Antibody Fv designs against a Bacteroidota antibiotic biosynthesis monooxygenase

Target: MITRIVKLSIKAENKQEFIALFLNYKNKIILSEGCLSVELLQDKQDENTFFTYSKWENNEALENYRSSELFAIIWPKVKLLFNLKAQAWTVSKLESAKNIQSP

Starting Fv: VH: EVQLVQSGAEVKKPGESLKISCKGSGYTFSKSSIGWVRQMPGKGLEWMGIIFLGFGEIRYSPSFQGQVTISADKSISTAYLQWSSLKASDTAMYYCARAAGDSVIGSFWGQGTLVTVSS VL: DIQMTQSPSSLSASVGDRVTITCRASQSDDLRVNWYQQKPGKAPKLLIYATDRLQSGVPSRFSGSGSGTDFTLTISSLQPEDFATYYCQQNHDYPFTFGQGTKVEVK

Structure prediction before any mutation:
Amino acid sequence: MITRIVKLSIKAENKQEFIALFLNYKNKIILSEGCLSVELLQDKQDENTFFTYSKWENNEALENYRSSELFAIIWPKVKLLFNLKAQAWTVSKLESAKNIQSP
Amino acid sequence: EVQLVQSGAEVKKPGESLKISCKGSGYTFSKSSIGWVRQMPGKGLEWMGIIFLGFGEIRYSPSFQGQVTISADKSISTAYLQWSSLKASDTAMYYCARAAGDSVIGSFWGQGTLVTVSS
Amino acid sequence: DIQMTQSPSSLSASVGDRVTITCRASQSDDLRVNWYQQKPGKAPKLLIYATDRLQSGVPSRFSGSGSGTDFTLTISSLQPEDFATYYCQQNHDYPFTFGQGTKVEVK
Repeated sequence: MITRIVKLSIKAENKQEFIALFLNYKNKIILSEGCLSVELLQDKQDENTFFTYSKWENNEALENYRSSELFAIIWPKVKLLFNLKAQAWTVSKLESAKNIQSP
Repeated sequence: EVQLVQSGAEVKKPGESLKISCKGSGYTFSKSSIGWVRQMPGKGLEWMGIIFLGFGEIRYSPSFQGQVTISADKSISTAYLQWSSLKASDTAMYYCARAAGDSVIGSFWGQGTLVTVSS
Repeated sequence: DIQMTQSPSSLSASVGDRVTITCRASQSDDLRVNWYQQKPGKAPKLLIYATDRLQSGVPSRFSGSGSGTDFTLTISSLQPEDFATYYCQQNHDYPFTFGQGTKVEVK
């Protein structure tokens, strides 16, 4: 399992259009083979900064999505909304801790 | 077997119209994409544009926007590249290409259509 | 538009040589690169996709690598059938631009 993180800087006037774009496509993205989850996050201090946070079975699944017709449709639309160039990371979980106090 | 079969070579004069075809078989044509690539004599490959049949979208390279029209007829599994008025500079080999698996670009290619535009 | 610049534009090599062709993108945008082989009078053939993934049916002597703006196609031991022209292409953002090509010729 791998995690894909994309940082997106959106023009202030384009924020609502960007959120609507994600809402429109998230349910199609999740249907990609090997896609386990996809989330949109917003920076609490800079509301123009967003992150997509997605989990994939392996790198092959991610690369198949990034090579897909779905990605080729979505990504150019998202780029029109940018304030700054996007940044992306593909990472593996090395360590974790959970709070299991409940009940 | 996936195949892309293009229409035959064309010899045209400047100012004439032309529509060349690319027929797909061996896969679900209506859910795929067809890209078009130009190769001028002795030159490299140039990406012209793509039609996404499953999404009903067409994208052009800026160099070809307004110069050609990309279209398709799903009922006969055929994509088209069309000029309203040919120029001598349109003389080239034209390829259609279909993405394989999840790729949007070029794992199955047509045989090419040679277009010659001369007086 | 993302420009793809290949080098060298041509090279001479002998059977058995290790051949390296590079492709440089005009900007870093989390790009992936496809590599194609084209022989005279034939359609291009996909060799490598997503920068480093070998297409089915392509010999393992072909490999791809790269990061940022710099991408490389390597032929570990050139065979007689490998004399051809090679193209890179990015397919991350429109237009999906090709490099200008690298001709690999017999020495």

The site is mostly a helical stretch of the target from Asn59 to Lys79, joined by Arg4, Lys85, Ala86 and Ala88 from nearby strands and a loop. Antibody residues are marked VH or VL and numbered sequentially along each chain; unmarked residues are the target's. All structures and binding effects here are computed, and none has been tested by experiment. Each design modifies, and is compared with, the best so far, called the incumbent.

The first change is VL D93W, at a CDR-L3 aspartate that lies against Lys79 and forms a salt bridge with it. The design ranks lower, and the model cannot place it reliably. Tryptophan is bulky and uncharged, so losing the ion pair is a plausible cause.

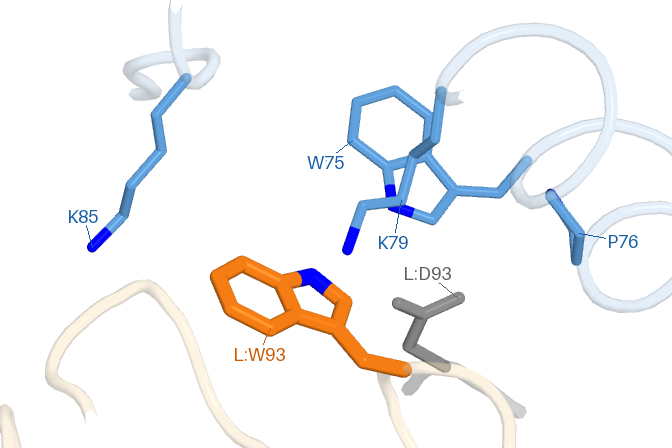
VL D93W overlaid on the earlier pose near Trp75, Pro76 and Lys79, with the old side chain gray, the new one orange and target residues blue. Dashes in these pictures mark polar contacts in a single prediction; the text goes by what most predictions agree on, which may be fewer bonds.

The next design combines VL D29E, H92F and Y94F. VL Asp29 pairs with Lys79 and touches Lys85; VL His92 rests on Phe71 and Trp75, hydrogen bonding to the latter; VL Tyr94 meets Pro76 and bonds to the Ala72 backbone. Predicted binding is weaker, with no dependable pose. Both phenylalanines remove hydrogen-bonding groups, but the three effects cannot be separated.

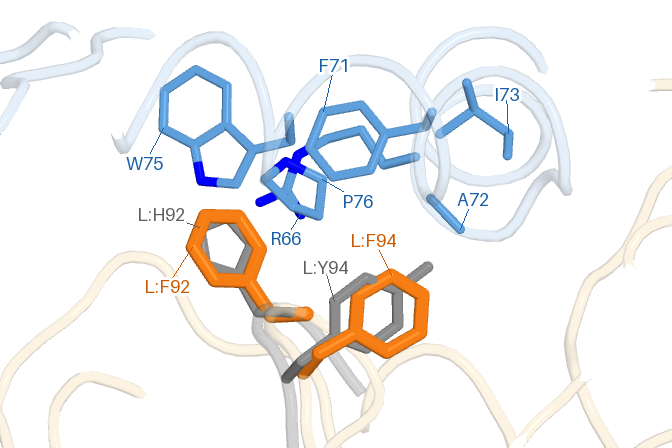
VL H92F and Y94F beside Phe71, Ala72, Trp75 and Pro76.

VH S32P comes with VL R53P and D93S. VH Ser32 grazes Glu69, VL Arg53 forms a salt bridge with Glu60 and a hydrogen bond with Asn64, and VL Asp93 pairs with Lys79. This design scores below the incumbent, and its placement is uncertain. It gives up two charged partners and adds two backbone-restricting prolines, any of which could matter.

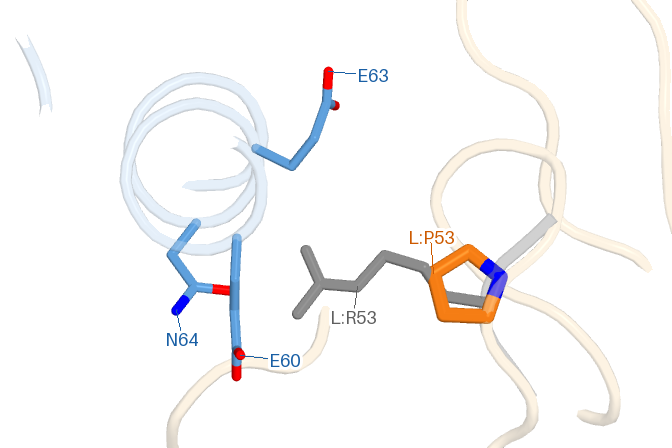
VL R53P overlaid on the earlier pose near Glu60, Glu63 and Asn64.

VH S32H alters only that CDR-H1 serine at the fringe of Glu69. It ranks higher and becomes the incumbent. The histidine makes just as little contact, so the interface does not explain the gain.

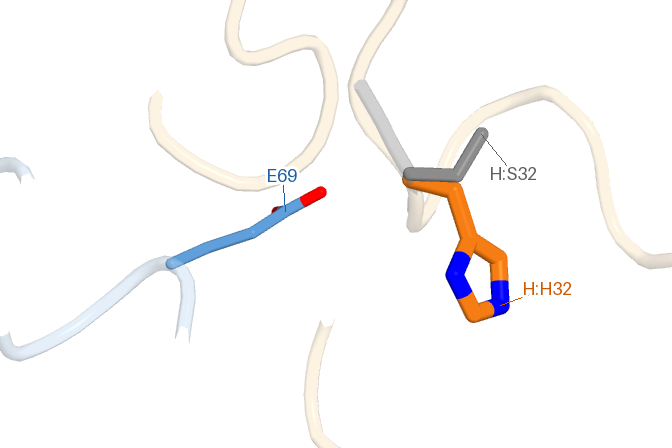
VH S32H next to Glu69.

VH A99G and D102G, both in CDR-H3, are tried with VL F96Y. VH Ala99 has no lasting target contact, VH Asp102 brushes Ser68, and VL Phe96 brushes Ala72. Together they are predicted to strengthen binding, and all three are kept. VH Gly102 now makes a backbone-to-backbone hydrogen bond with Glu69, while contacts at the other two positions are unchanged. Glycine's flexibility and the removal of a charge near an acidic residue may let the loop approach, though no change is isolated.

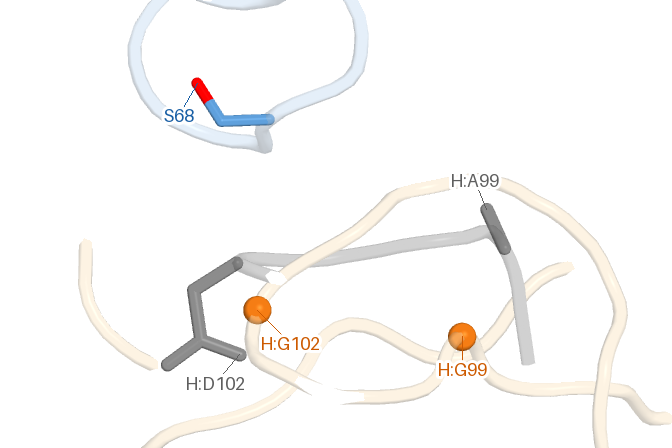
VH D102G and A99G, with Ser68 drawn.

VH I105G removes a CDR-H3 side chain that lies against Ser67. The design ranks about level, so the incumbent stays. Glycine loses that contact while VH Arg59 gains one with Ile73, suggesting that the isoleucine's contribution is small or easily offset.

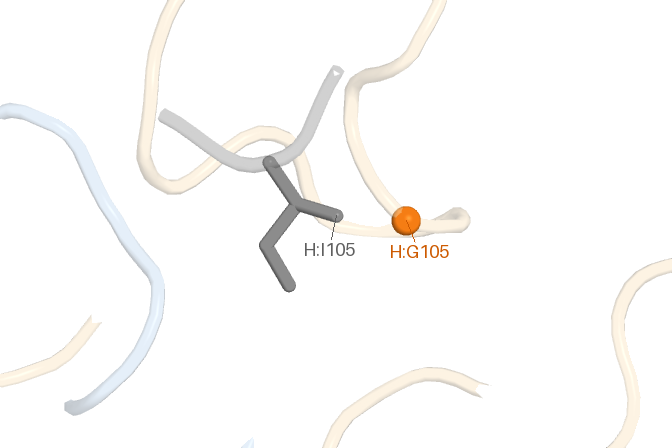
VH I105G, with the old binder overlaid on the new pose and no target residue near enough to draw.

VL D30T is paired with VL N91Y. VL Asp30, in CDR-L1, forms salt bridges with Arg4 and Arg66 and bonds to Arg66 through its backbone; VL Asn91 only skims Ser67. The pair is less likely to bind, by the model. The tyrosine settles against Ser67, but threonine keeps only the backbone bond, and VL Ser28 loses its bond to Lys85. Giving up CDR-L1 contacts with no local replacement may be the cost.

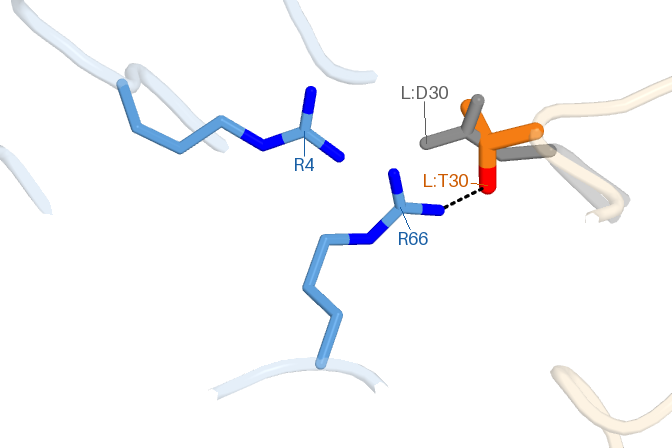
VL D30T near Arg4 and Arg66.

VL Y94F takes the hydroxyl off a ring that, in this incumbent, rests on Pro76. Predicted binding is essentially unchanged, and the tyrosine stays. Phenylalanine meets Pro76 more lightly, but the hydroxyl appears dispensable here.

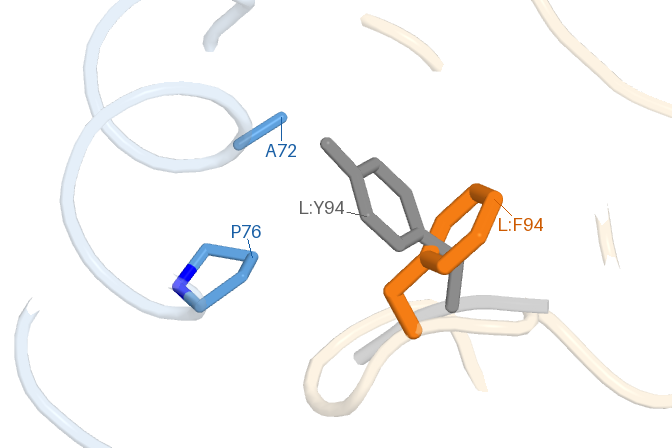
VL Y94F beside Ala72 and Pro76.

VH F55L replaces a CDR-H2 ring that covers Glu69, Leu70 and Ile73. It ranks lower. Leucine still reaches Glu69 and Ile73 but misses Leu70, so this largely hydrophobic patch probably needs the breadth of a ring.

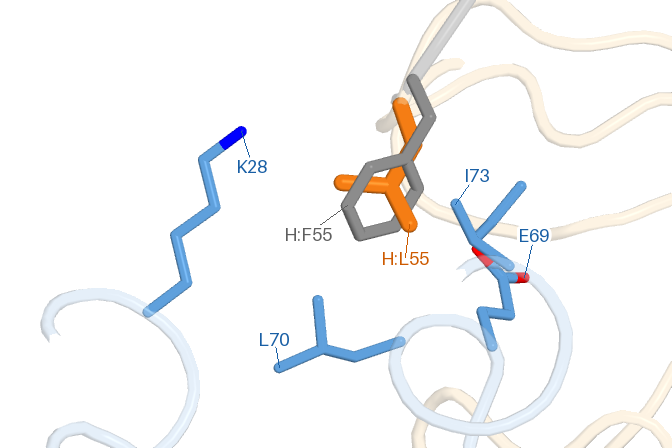
VH F55L with Glu69, Leu70 and Ile73.

VH F52W and V104L are combined with VL D30Q. VH Phe52 sits on Glu69, Ala72 and Ile73; VH Val104 touches Glu69 and bonds backbone to backbone with Ser67; VL Asp30 pairs with Arg4 and Arg66. Predicted binding is much weaker, and no reliable complex emerges. Two larger side chains may crowd the surface around Glu69, though the cause is unresolved.

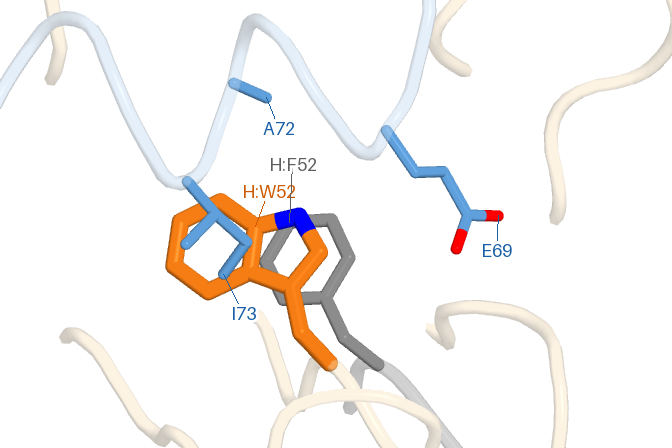
VH F52W against Glu69, Ala72 and Ile73.

Another design joins VH F55L and S103R with VL Y96I. VH Phe55 covers the Leu70 patch, VH Ser103 skims Ser67 through Glu69, and VL Tyr96 grazes Ala72. It scores far below the incumbent and has no trustworthy pose. The leucine is already unfavorable alone, and a long arginine so near the target may add crowding.

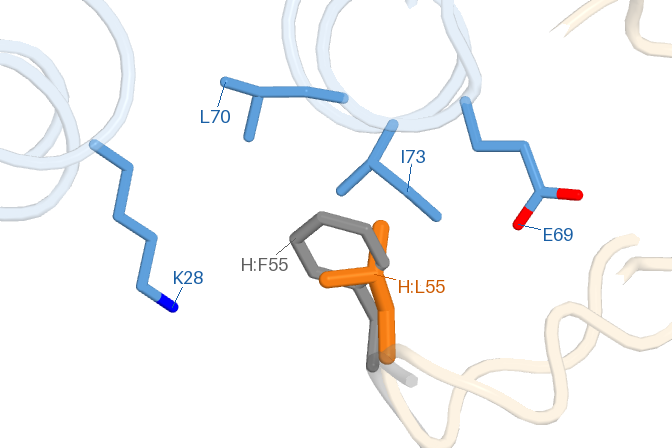
VH F55L near Glu69, Leu70 and Ile73.

VL D93F puts a phenyl ring in place of the aspartate paired with Lys79. The change is predicted to weaken binding sharply, leaving the pose uncertain. All three uncharged replacements here appear in lower-ranking designs, two of them as single changes, which points to a need for the acid.

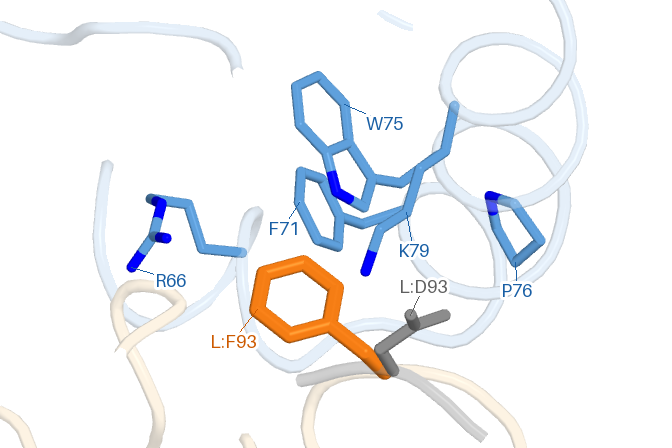
VL D93F near Trp75, Pro76 and Lys79.

VH G106L is tried with VL N91Y. The CDR-H3 glycine makes no persistent target contact, and VL Asn91 skims Ser67. This design ranks higher, and both changes carry forward. VL Tyr91 and VH Ser103 now lie against Ser67, while VH Leu106 stays off the target. Closer packing around Ser67 may help, but the tyrosine also appears in a lower-ranking pair, so it cannot take sole credit.

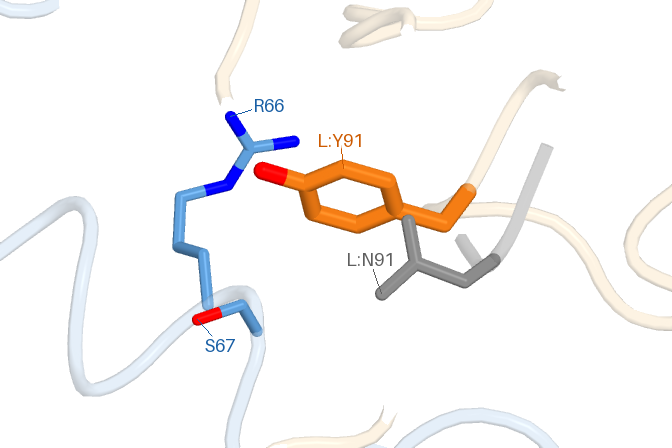
VL N91Y beside Arg66 and Ser67.

VL Y96I, now alone, replaces the CDR-L3 tyrosine at the edge of Ala72. Predicted binding is weaker. Isoleucine falls short of the target, and although VL Tyr94 gains contact with Ala72, VH Arg59 loses its hydrogen bond to that residue's backbone. The ring may serve mainly to position its neighbors.

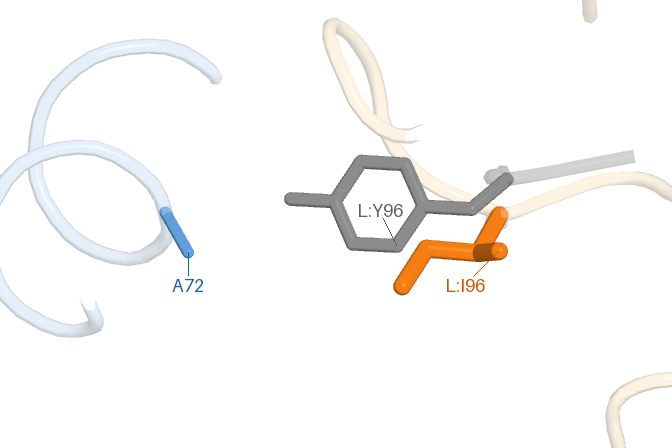
VL Y96I near Ala72.

VL D30L substitutes a hydrophobic side chain for the aspartate bridging Arg4 and Arg66. The design scores above the incumbent and replaces it. Leucine keeps the backbone bond to Arg66 and reaches Ala86 and Ala88. Elsewhere, VH Ser103 trades packing against Ser67 for a bond to its backbone, and VL His92 loses a bond to Arg66. Covering the alanines is probably worth more than the salt bridges, which must compete with water; the shorter threonine makes no such contact.

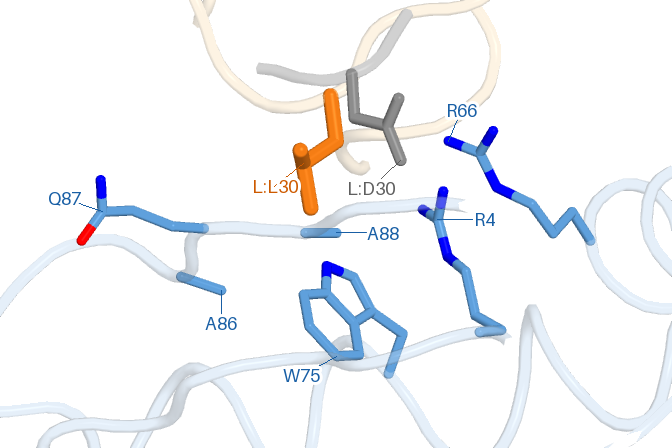
VL D30L among Arg4, Arg66, Ala86 and Ala88.

VH F55Y accompanies VL L30G and R32E. VH Phe55 covers the Leu70 patch, VL Leu30 covers the alanines, and VL Arg32 pairs with Glu63 while lying against the like-charged Arg66. The result ranks far lower. Tyrosine preserves the ring's contacts, but glycine leaves the alanines and glutamate puts a negative charge beside Glu63. Despite some new contacts, the VL Asp29 bridge to Lys79 and the VL His92 bond to Trp75 also disappear. The VL changes are the likelier causes.

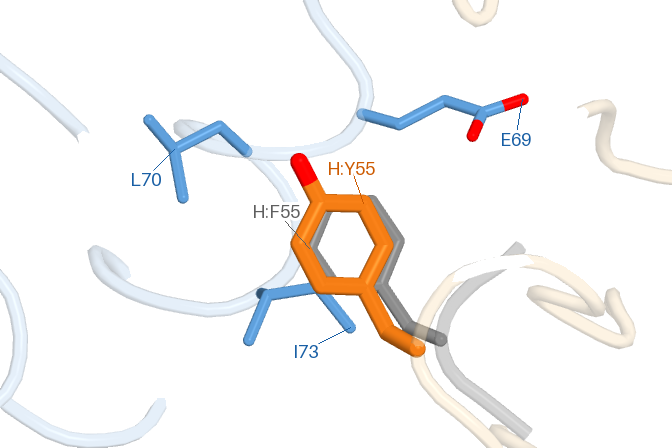
VH F55Y against Glu69, Leu70 and Ile73.

VH S103G is combined with VL L30D. The serine bonds to the Ser67 backbone, and the leucine lies on Ala86 and Ala88. By the model, this design is less likely to bind. Aspartate regains both salt bridges but leaves the alanines, and glycine loses the serine's bond. Hydrogen bonds from VH Ser33 and VH Arg59 also go. The result fits the earlier preference for leucine, though the glycine may contribute.

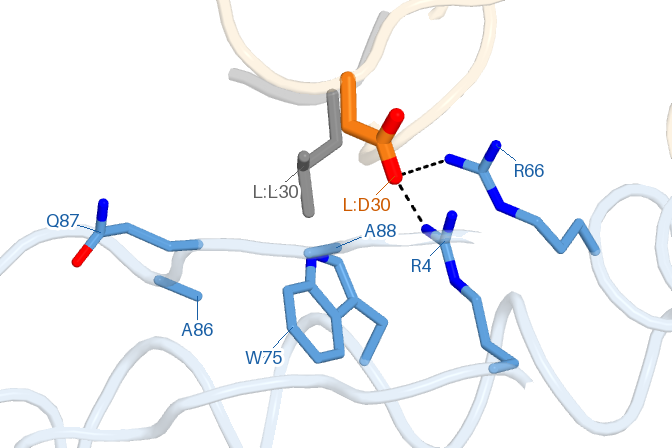
VL L30D among Arg4, Arg66, Ala86 and Ala88.

VH F52E and R59F come with VL D29Y. VH Phe52 sits on Glu69, Ala72 and Ile73; VH Arg59 touches Ile73 and bonds to the Ala72 and Ile73 backbones, close to the like-charged Lys77; VL Asp29 pairs with Lys79. Predicted binding is weaker. The glutamate loses Ala72 and brings its charge close to Glu69, the phenylalanine touches Ile73 without the hydrogen bonds, and the tyrosine exchanges a salt bridge for contact with Lys85 and Ala86. Each could plausibly cost something.

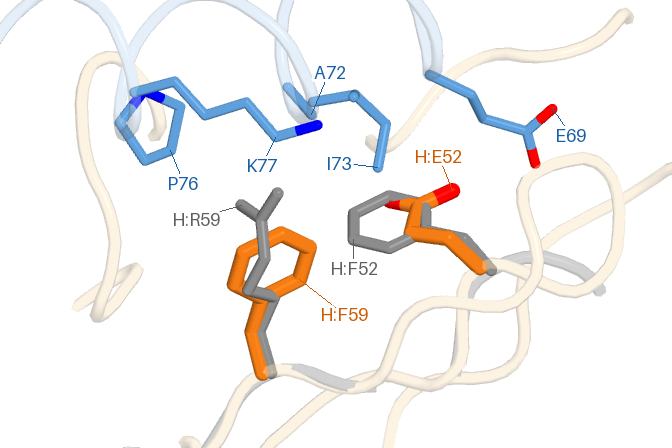
VH F52E and R59F near Glu69, Ala72, Ile73 and Lys77.

The best design overall carries VH S32H, A99G, D102G and G106L with VL D30L, N91Y and F96Y. It ranks far above the start, and its predicted interface is confident.

Final Fv: VH: EVQLVQSGAEVKKPGESLKISCKGSGYTFSKHSIGWVRQMPGKGLEWMGIIFLGFGEIRYSPSFQGQVTISADKSISTAYLQWSSLKASDTAMYYCARGAGGSVILSFWGQGTLVTVSS VL: DIQMTQSPSSLSASVGDRVTITCRASQSDLLRVNWYQQKPGKAPKLLIYATDRLQSGVPSRFSGSGSGTDFTLTISSLQPEDFATYYCQQYHDYPYTFGQGTKVEVK

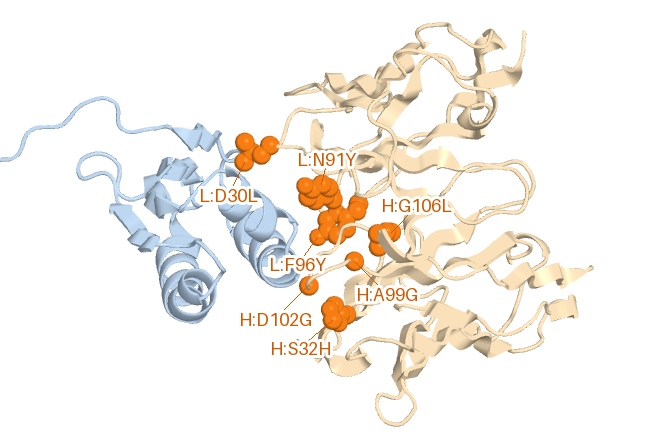
The final complex, with the target pale blue, the Fv pale orange and side chains that differ from the start as orange spheres.

The predictions favor aromatic cover for Glu69, Leu70, Ala72 and Ile73 from VH Phe52 and VH Phe55, with CDR-H3 close enough for backbone bonds to Ser67 and Glu69. In VL, they favor an acid at position 93 facing Lys79, leucine at 30 over Ala86 and Ala88, and a ring at 96. VH Ile105 and the VL Tyr94 hydroxyl appear more forgiving.

Combined changes give weaker support for keeping VL Asp29 near Lys79, VL Arg32 near Glu63, VL His92 on Phe71 and Trp75, VL Tyr91 on Ser67, and VH Arg59 along the Ala72 and Ile73 backbone. The model disfavors rings at VL 93 and leucine at VH 55 and, less certainly, acids facing Glu63 or Glu69 and extra VH bulk near Ser67 through Glu69. Salt bridges need judging individually: the predictions prefer keeping the one from VL Asp93 but trading those at VL 30 for hydrophobic contact.